The starting design was a 63-residue helical minibinder, modelled with its first and third helices lying against the target, a ribbon-helix-helix CopG domain-containing protein from Cyanophyceae.

Target sequence: MRHKQITVRLDAKLYGQLQRWQVQQGCSSLSEAIRRLLQQSLQPTEMTCPTVLQRLSTLEQQVAALERQLRPPQPTLETLTIPELERLNRPQLVALARDLGIYSYKLNNPALRQAIWAAKQAIYGQGQQ

Starting binder sequence: SIFRRLAREAMRIYRESKGKITRKEFERKFERVLKAKGFPFSKAQIRAFIRAFWIFLQLIKNN

This is the structural model for those sequences.
Amino acid sequence: MRHKQITVRLDAKLYGQLQRWQVQQGCSSLSEAIRRLLQQSLQPTEMTCPTVLQRLSTLEQQVAALERQLRPPQPTLETLTIPELERLNRPQLVALARDLGIYSYKLNNPALRQAIWAAKQAIYGQGQQ
Amino acid sequence: SIFRRLAREAMRIYRESKGKITRKEFERKFERVLKAKGFPFSKAQIRAFIRAFWIFLQLIKNN
């Protein structure tokens, strides 16, 4: 007496949909197909609104970690060397210059490097030069 | 960053002068503005900043 039996009427459209689903899933009987559908429908979905937000947060953290691993570390101004400064591309030079408040679209990369280096020396170069 | 805040104030003074200010006049005006706004910088700090900022202005001017 572990199993309970119910009898329900299905319209022809719903019955046909259930038969198509049975074949698609490989169920041996219509009763098995119904059982699987009820189990799926009565279980809490993993895609509830809070779960989606949690998955998005996890993905954002994973993307940020990968970007950090693939991107070379941003040099700090204090430890910046001339060889490092010469290797920086324009987006990196612009970011440093904007953070220092000395960016202009009129400056080419050599000029940006000169301005950034002068700012570094003003901040960290006291007494050595 | 503190340098960025100084650069913002310095650029304001430079724009108001329409580029017709000497380094000495700029230095005096910048020091006066910083004192009036209560920024706690030593003269040495202000001069070091002005040296770097003036290089930046010359780079803009020459481009």

On binder helix 1, Phe3 rested against target Leu100, Ala119 and Ile123, Arg4 against Asp99 and Leu100, and Ala7 against Gly101. Just before that helix, binder Ser1 formed a hydrogen bond with the backbone of target Asp99. On helix 3, binder Ala48, Ala52, Ile55 and Leu59 followed an alanine-rich target helix, covering Ala122, Ala118, Ala115, Gln114 and Ala111. Binder Phe56 and Ile60 faced the neighbouring target loop, which ran from Gly101 to Asn108.

All structures and effects described here come from computational prediction, and none was confirmed by experiment.

## Step 1: Phe56→His

Phe56→His, in binder helix 3, was predicted to be severely damaging. Phenylalanine had nestled against target loop residues Ile102, Tyr103 and Leu107, whereas the histidine variant could not be placed reliably on the target. A smaller, more polar ring was probably a poor partner for these hydrophobic side chains. The starting design remained the baseline.

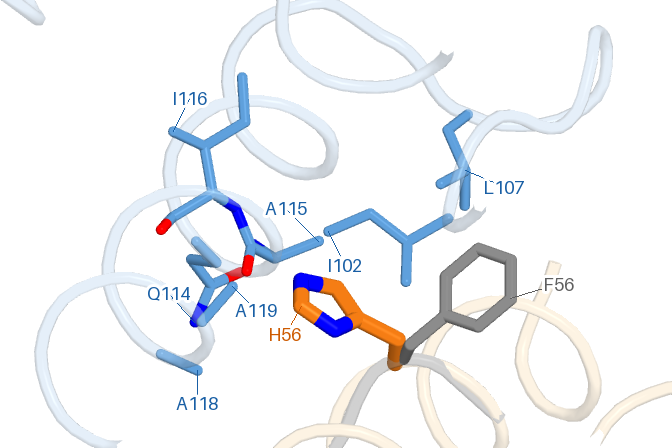
Binder Phe56→His laid onto the baseline pose near target Ile102, Leu107 and Ala115, with the old side chain in gray, the new one in orange and target residues in blue. Each close-up shows one of several predicted models, with close polar atoms joined by dashes; the discussion ignores those that don't recur across predictions.

## Step 2: Ala52→Ile

With Ala52→Ile in helix 3, predicted binding was greatly reduced. The binder alanine had sat against target Ala118, and the mutant had no well-defined binding arrangement. Facing alanines let helices approach closely, so the larger, branched isoleucine may have held them apart.

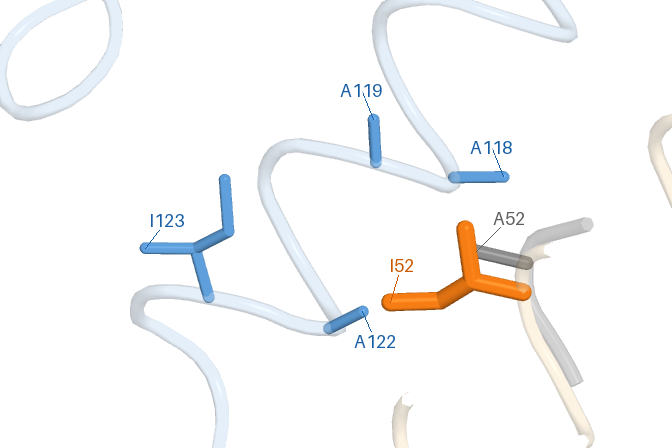
Binder Ala52→Ile overlaid on the baseline pose, with target Ala118, Ala119, Ala122 and Ile123.

## Step 3: Asn63→Glu

Asn63→Glu, at the binder's C-terminus, was predicted to be highly damaging. Asparagine had only grazed target Lys106, Leu107, Asn108 and Ala111, yet the model gave no dependable complex with glutamate. A negative charge might have seemed suited to the nearby lysine, and such light contacts did not explain the size of the loss.

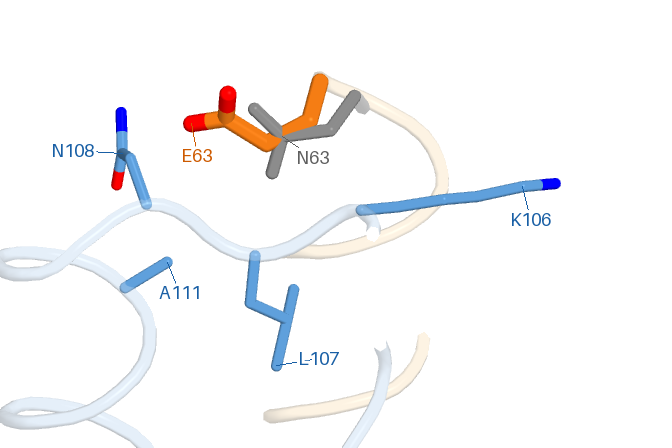
Binder Asn63→Glu overlaid on the baseline pose, beside target Lys106, Leu107, Asn108 and Ala111.

## Step 4: Arg4→Tyr

The helix 1 mutation Arg4→Tyr sharply reduced predicted binding. Arginine had lain against target Asp99 and Leu100, and without it the binder's placement became uncertain. Its flexible, positively charged side chain plausibly complemented the aspartate in a way that a rigid, neutral ring could not.

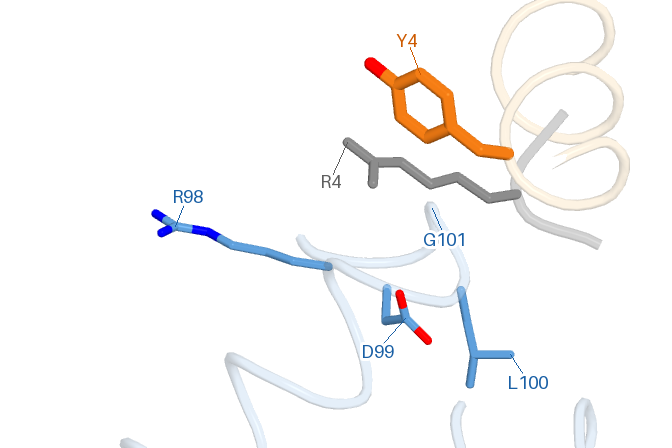
Binder Arg4→Tyr superimposed on the baseline pose, with target Arg98, Asp99, Leu100 and Gly101.

## Step 5: Ile60→Leu

Ile60→Leu, near the end of helix 3, was predicted to be advantageous. Isoleucine had contacted the polar target residue Ser104, while leucine met target Leu107 instead. The two isomers differ in where they branch, and moving the branch away from the backbone probably allowed a better hydrophobic match. The mutation was carried forward into a new baseline.

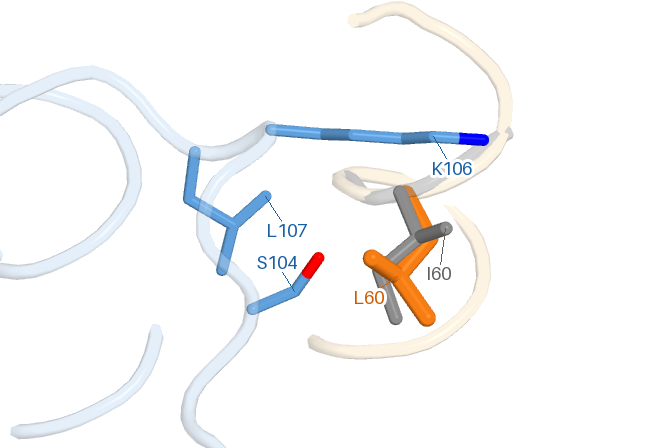
Binder Ile60→Leu beside target Ser104, Lys106 and Leu107.

## Step 6: Asn63→Tyr

When Asn63→Tyr was added to the Leu60 baseline, predicted binding was greatly reduced. The terminal asparagine had still brushed target Lys106, Leu107, Asn108 and Ala111, but no trustworthy pose emerged for tyrosine. Both an acidic and an aromatic replacement had now fared badly, hinting that a small side chain suited this position, although the contacts did not show why.

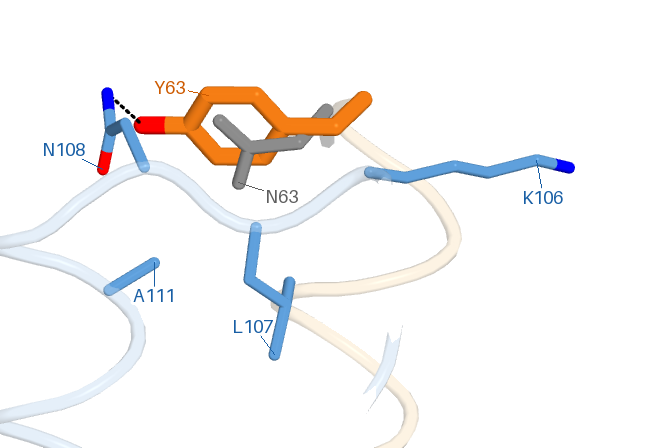
Binder Asn63→Tyr with target Lys106, Leu107, Asn108 and Ala111.

## Step 7: Phe56→Tyr

Phe56→Tyr was predicted to be strongly damaging. Like phenylalanine in the baseline, tyrosine lay against target Ile102 and Leu107, and it also formed hydrogen bonds to the backbone of target Ile102 and Tyr103. The contacts alone therefore did not account for the loss. One possibility is that stripping water from the hydroxyl and fitting it against the loop cost more than the new bonds repaid.

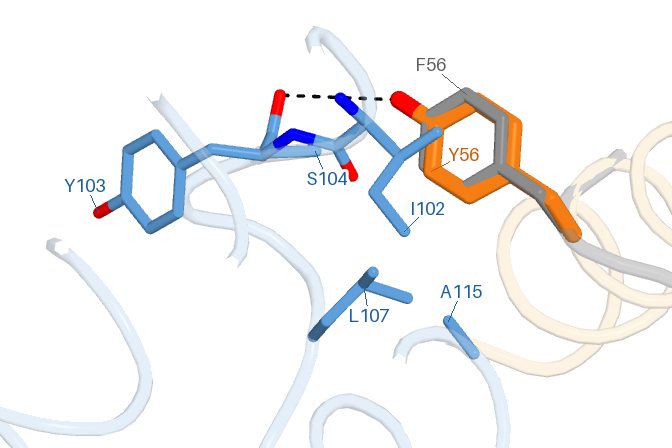
Binder Phe56→Tyr among target Ile102, Tyr103, Ser104, Leu107 and Ala115.

## Step 8: Leu59→Phe

Predicted binding was much reduced by Leu59→Phe in helix 3. Leucine had fitted against Ala111, Gln114 and Ala115 on the target helix, whereas the mutant lacked a reliable docked position. The shallow surface formed by these residues may have been unable to accommodate a broad, flat ring.

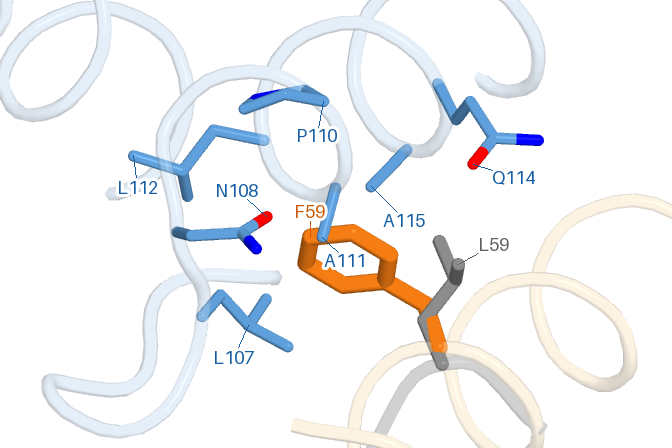
Binder Leu59→Phe laid onto the baseline pose, near target Leu107, Ala111, Gln114 and Ala115.

## Step 9: Arg4→Tyr with Leu60 present

Arg4→Tyr, now made on the Leu60 baseline, was again predicted to be severely damaging. Here arginine had contacted target Gly101 as well as Asp99 and Leu100, and tyrosine once more left the complex poorly defined. The gain on helix 3 evidently had not made this helix 1 residue dispensable.

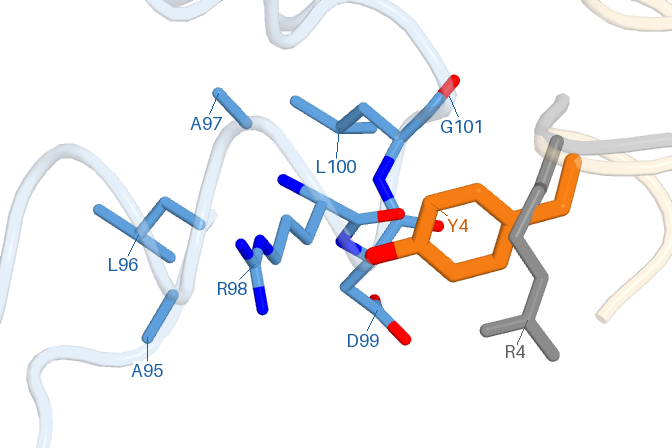
Binder Arg4→Tyr overlaid on the baseline pose, alongside target residues Ala95 to Gly101.

## Step 10: Phe56→Trp

Phe56→Trp produced a large reduction in predicted binding. Phenylalanine's packing with target Ile102 and Leu107 gave way to an uncertain pose, perhaps because the fused rings of tryptophan were too bulky. Together with histidine and tyrosine, this suggested that aromatic character was not enough, and that the site favoured a nonpolar ring of phenylalanine's size.

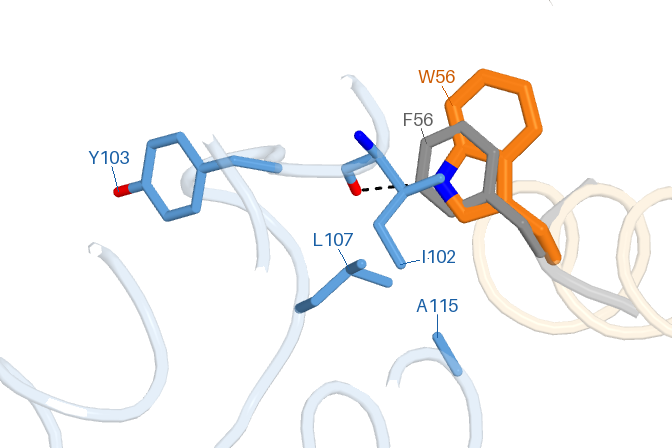
Binder Phe56→Trp with target Ile102, Tyr103, Leu107 and Ala115.

## Step 11: Arg4→Glu

The charge reversal Arg4→Glu was predicted to be highly damaging. Arginine had covered target Asp99, Leu100 and Gly101, but the glutamate variant found no convincing position. Repulsion from Asp99 may have contributed. Because neutral tyrosine had also fared badly, however, the likelier common cause was loss of arginine's positive charge or reach.

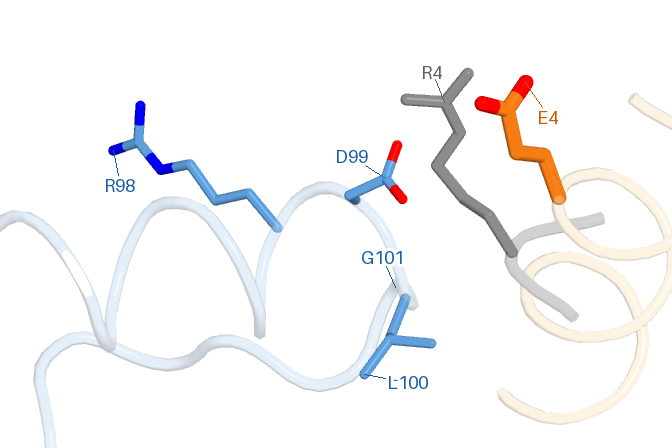
Binder Arg4→Glu superimposed on the baseline pose, near target Arg98, Asp99, Leu100 and Gly101.

## Step 12: Ile50→Val

With Ile50→Val in helix 3, predicted binding was improved. Neither side chain made a consistent contact with the target, but the interface shifted elsewhere. Binder Arg4 gained a hydrogen bond to the backbone of target Asp99 as binder Ser1 lost its own. Binder Phe49 also came to rest on target Ala122, and binder Ile55 reached target Gln114.

The effect was presumably indirect, with a side chain shorter by one carbon letting the binder's helices settle differently. Val50 joined Leu60 in the baseline.

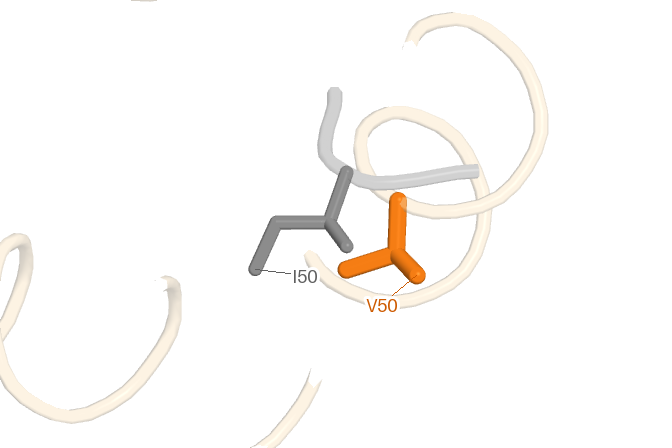
Binder Ile50→Val, with no target residue near enough to be drawn.

## Step 13: Leu59→Ser

Leu59→Ser was predicted to be very damaging to the new baseline. Leucine had spanned target Ala111, Gln114 and Ala115, and the serine variant could not be positioned with any certainty. A short, polar side chain probably left this largely nonpolar patch uncovered.

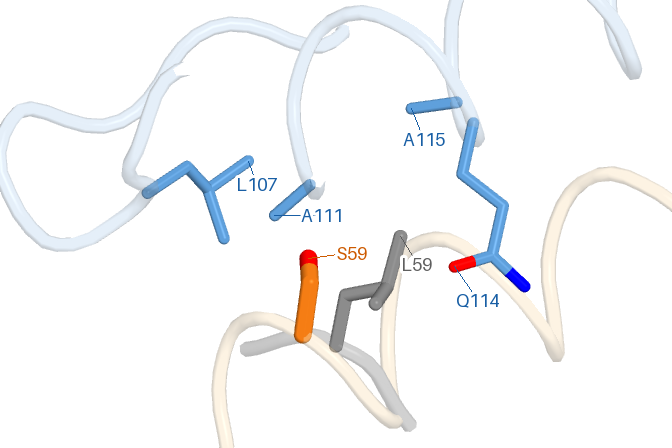
Binder Leu59→Ser laid onto the baseline pose, with target Leu107, Ala111, Gln114 and Ala115.

## Step 14: Ala44→Glu

Ala44→Glu, early in helix 3, was tolerated, leaving predicted binding essentially unchanged. Alanine had made no persistent target contact, and glutamate only skimmed target Gln126. At this edge of the interface, the charge could probably remain in water at little cost or benefit. The mutation was not retained.

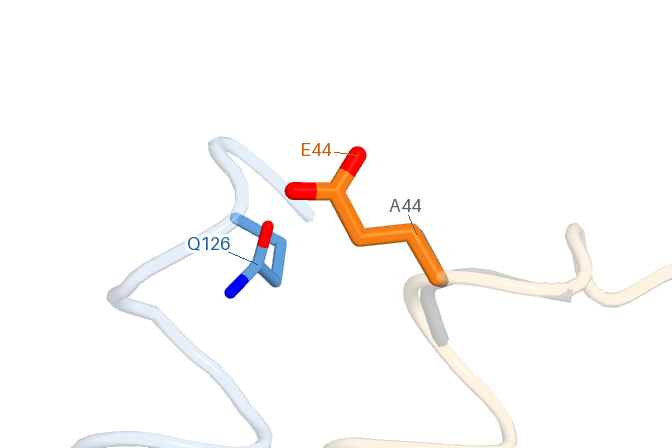
Binder Ala44→Glu near target Gln126.

## Step 15: Phe53→Tyr

Phe53→Tyr in helix 3 reduced predicted binding, though less drastically than the earlier damaging mutations. Phenylalanine had scarcely reached target Ile102, whereas tyrosine pressed against it. Binder Phe56 regained contact with target Tyr103, the hydrogen bond to the target Asp99 backbone passed from binder Arg4 back to Ser1, and binder Phe49 lost its packing with target Ala122.

The closer local contact thus came with a partial reversal of the step 12 rearrangement, which may explain the loss. The baseline kept Phe53.

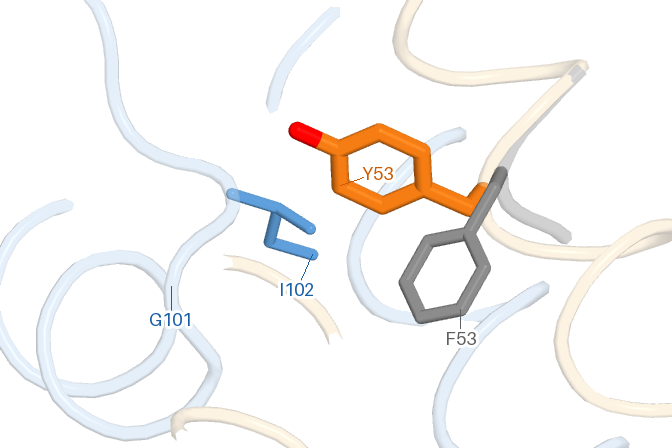
Binder Phe53→Tyr beside target Gly101 and Ile102.

## Step 16: Leu59→Glu

Leu59→Glu was predicted to be severely damaging. In place of leucine's fit against target Ala111, Gln114 and Ala115, the model offered no credible bound arrangement. Burying a carboxylate against alanines is generally costly. Taken with phenylalanine and serine, the result implied that both the shape and the hydrophobicity of leucine mattered.

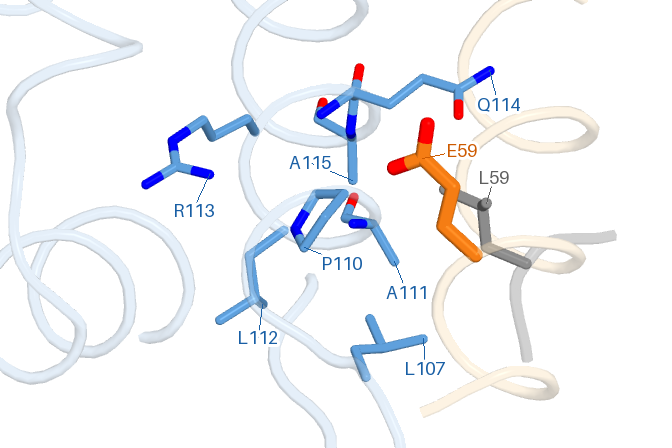
Binder Leu59→Glu overlaid on the baseline pose, near target Leu107, Ala111, Gln114 and Ala115.

## The resulting design and the target's preferences

The best design carried Ile50→Val and Ile60→Leu, and its predicted binding was greatly improved over that of the start.

Final binder sequence: SIFRRLAREAMRIYRESKGKITRKEFERKFERVLKAKGFPFSKAQIRAFVRAFWIFLQLLKNN

Its interface was modelled with confidence. Binder Arg4 formed both a salt bridge and a backbone hydrogen bond with target Asp99, and binder Asn63 rested against target Lys106.

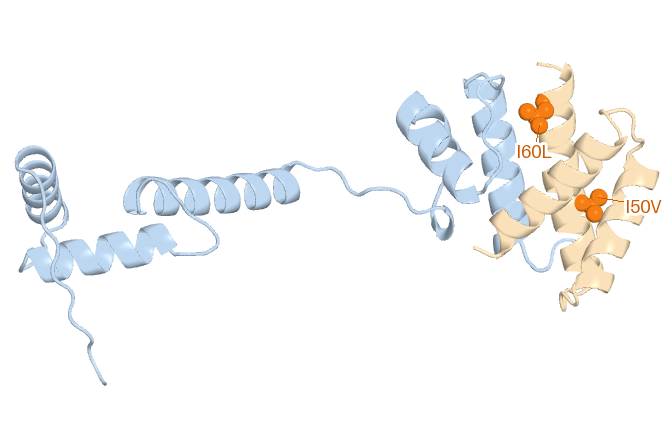
The whole final complex, with the target in pale blue, the binder in pale orange and the side chains of binder Val50 and Leu60 as orange spheres.

Against this target, the predictions favoured a closely fitted hydrophobic face with a positive charge beside it. On the binder, that meant arginine at position 4 for target Asp99, phenylalanine at 56 for Ile102 and Leu107, leucine at 60 for Leu107, and leucine at 59 for Ala111, Gln114 and Ala115. A small residue at 52 suited the approach to target Ala118, while valine at 50 appeared to help indirectly. Binder Phe3, Ala7, Ala48, Phe49 and Ile55 completed the nonpolar surface, although none was tested by mutation.

The predictions argued against added bulk at positions 52, 56 and 59, added polarity at 53, 56 and 59, and tyrosine or glutamate in place of Arg4 or Asn63. Extra hydrogen bonds or closer contacts did not by themselves improve predicted binding. The favoured changes were small adjustments to aliphatic side chains that kept the main contacts in place.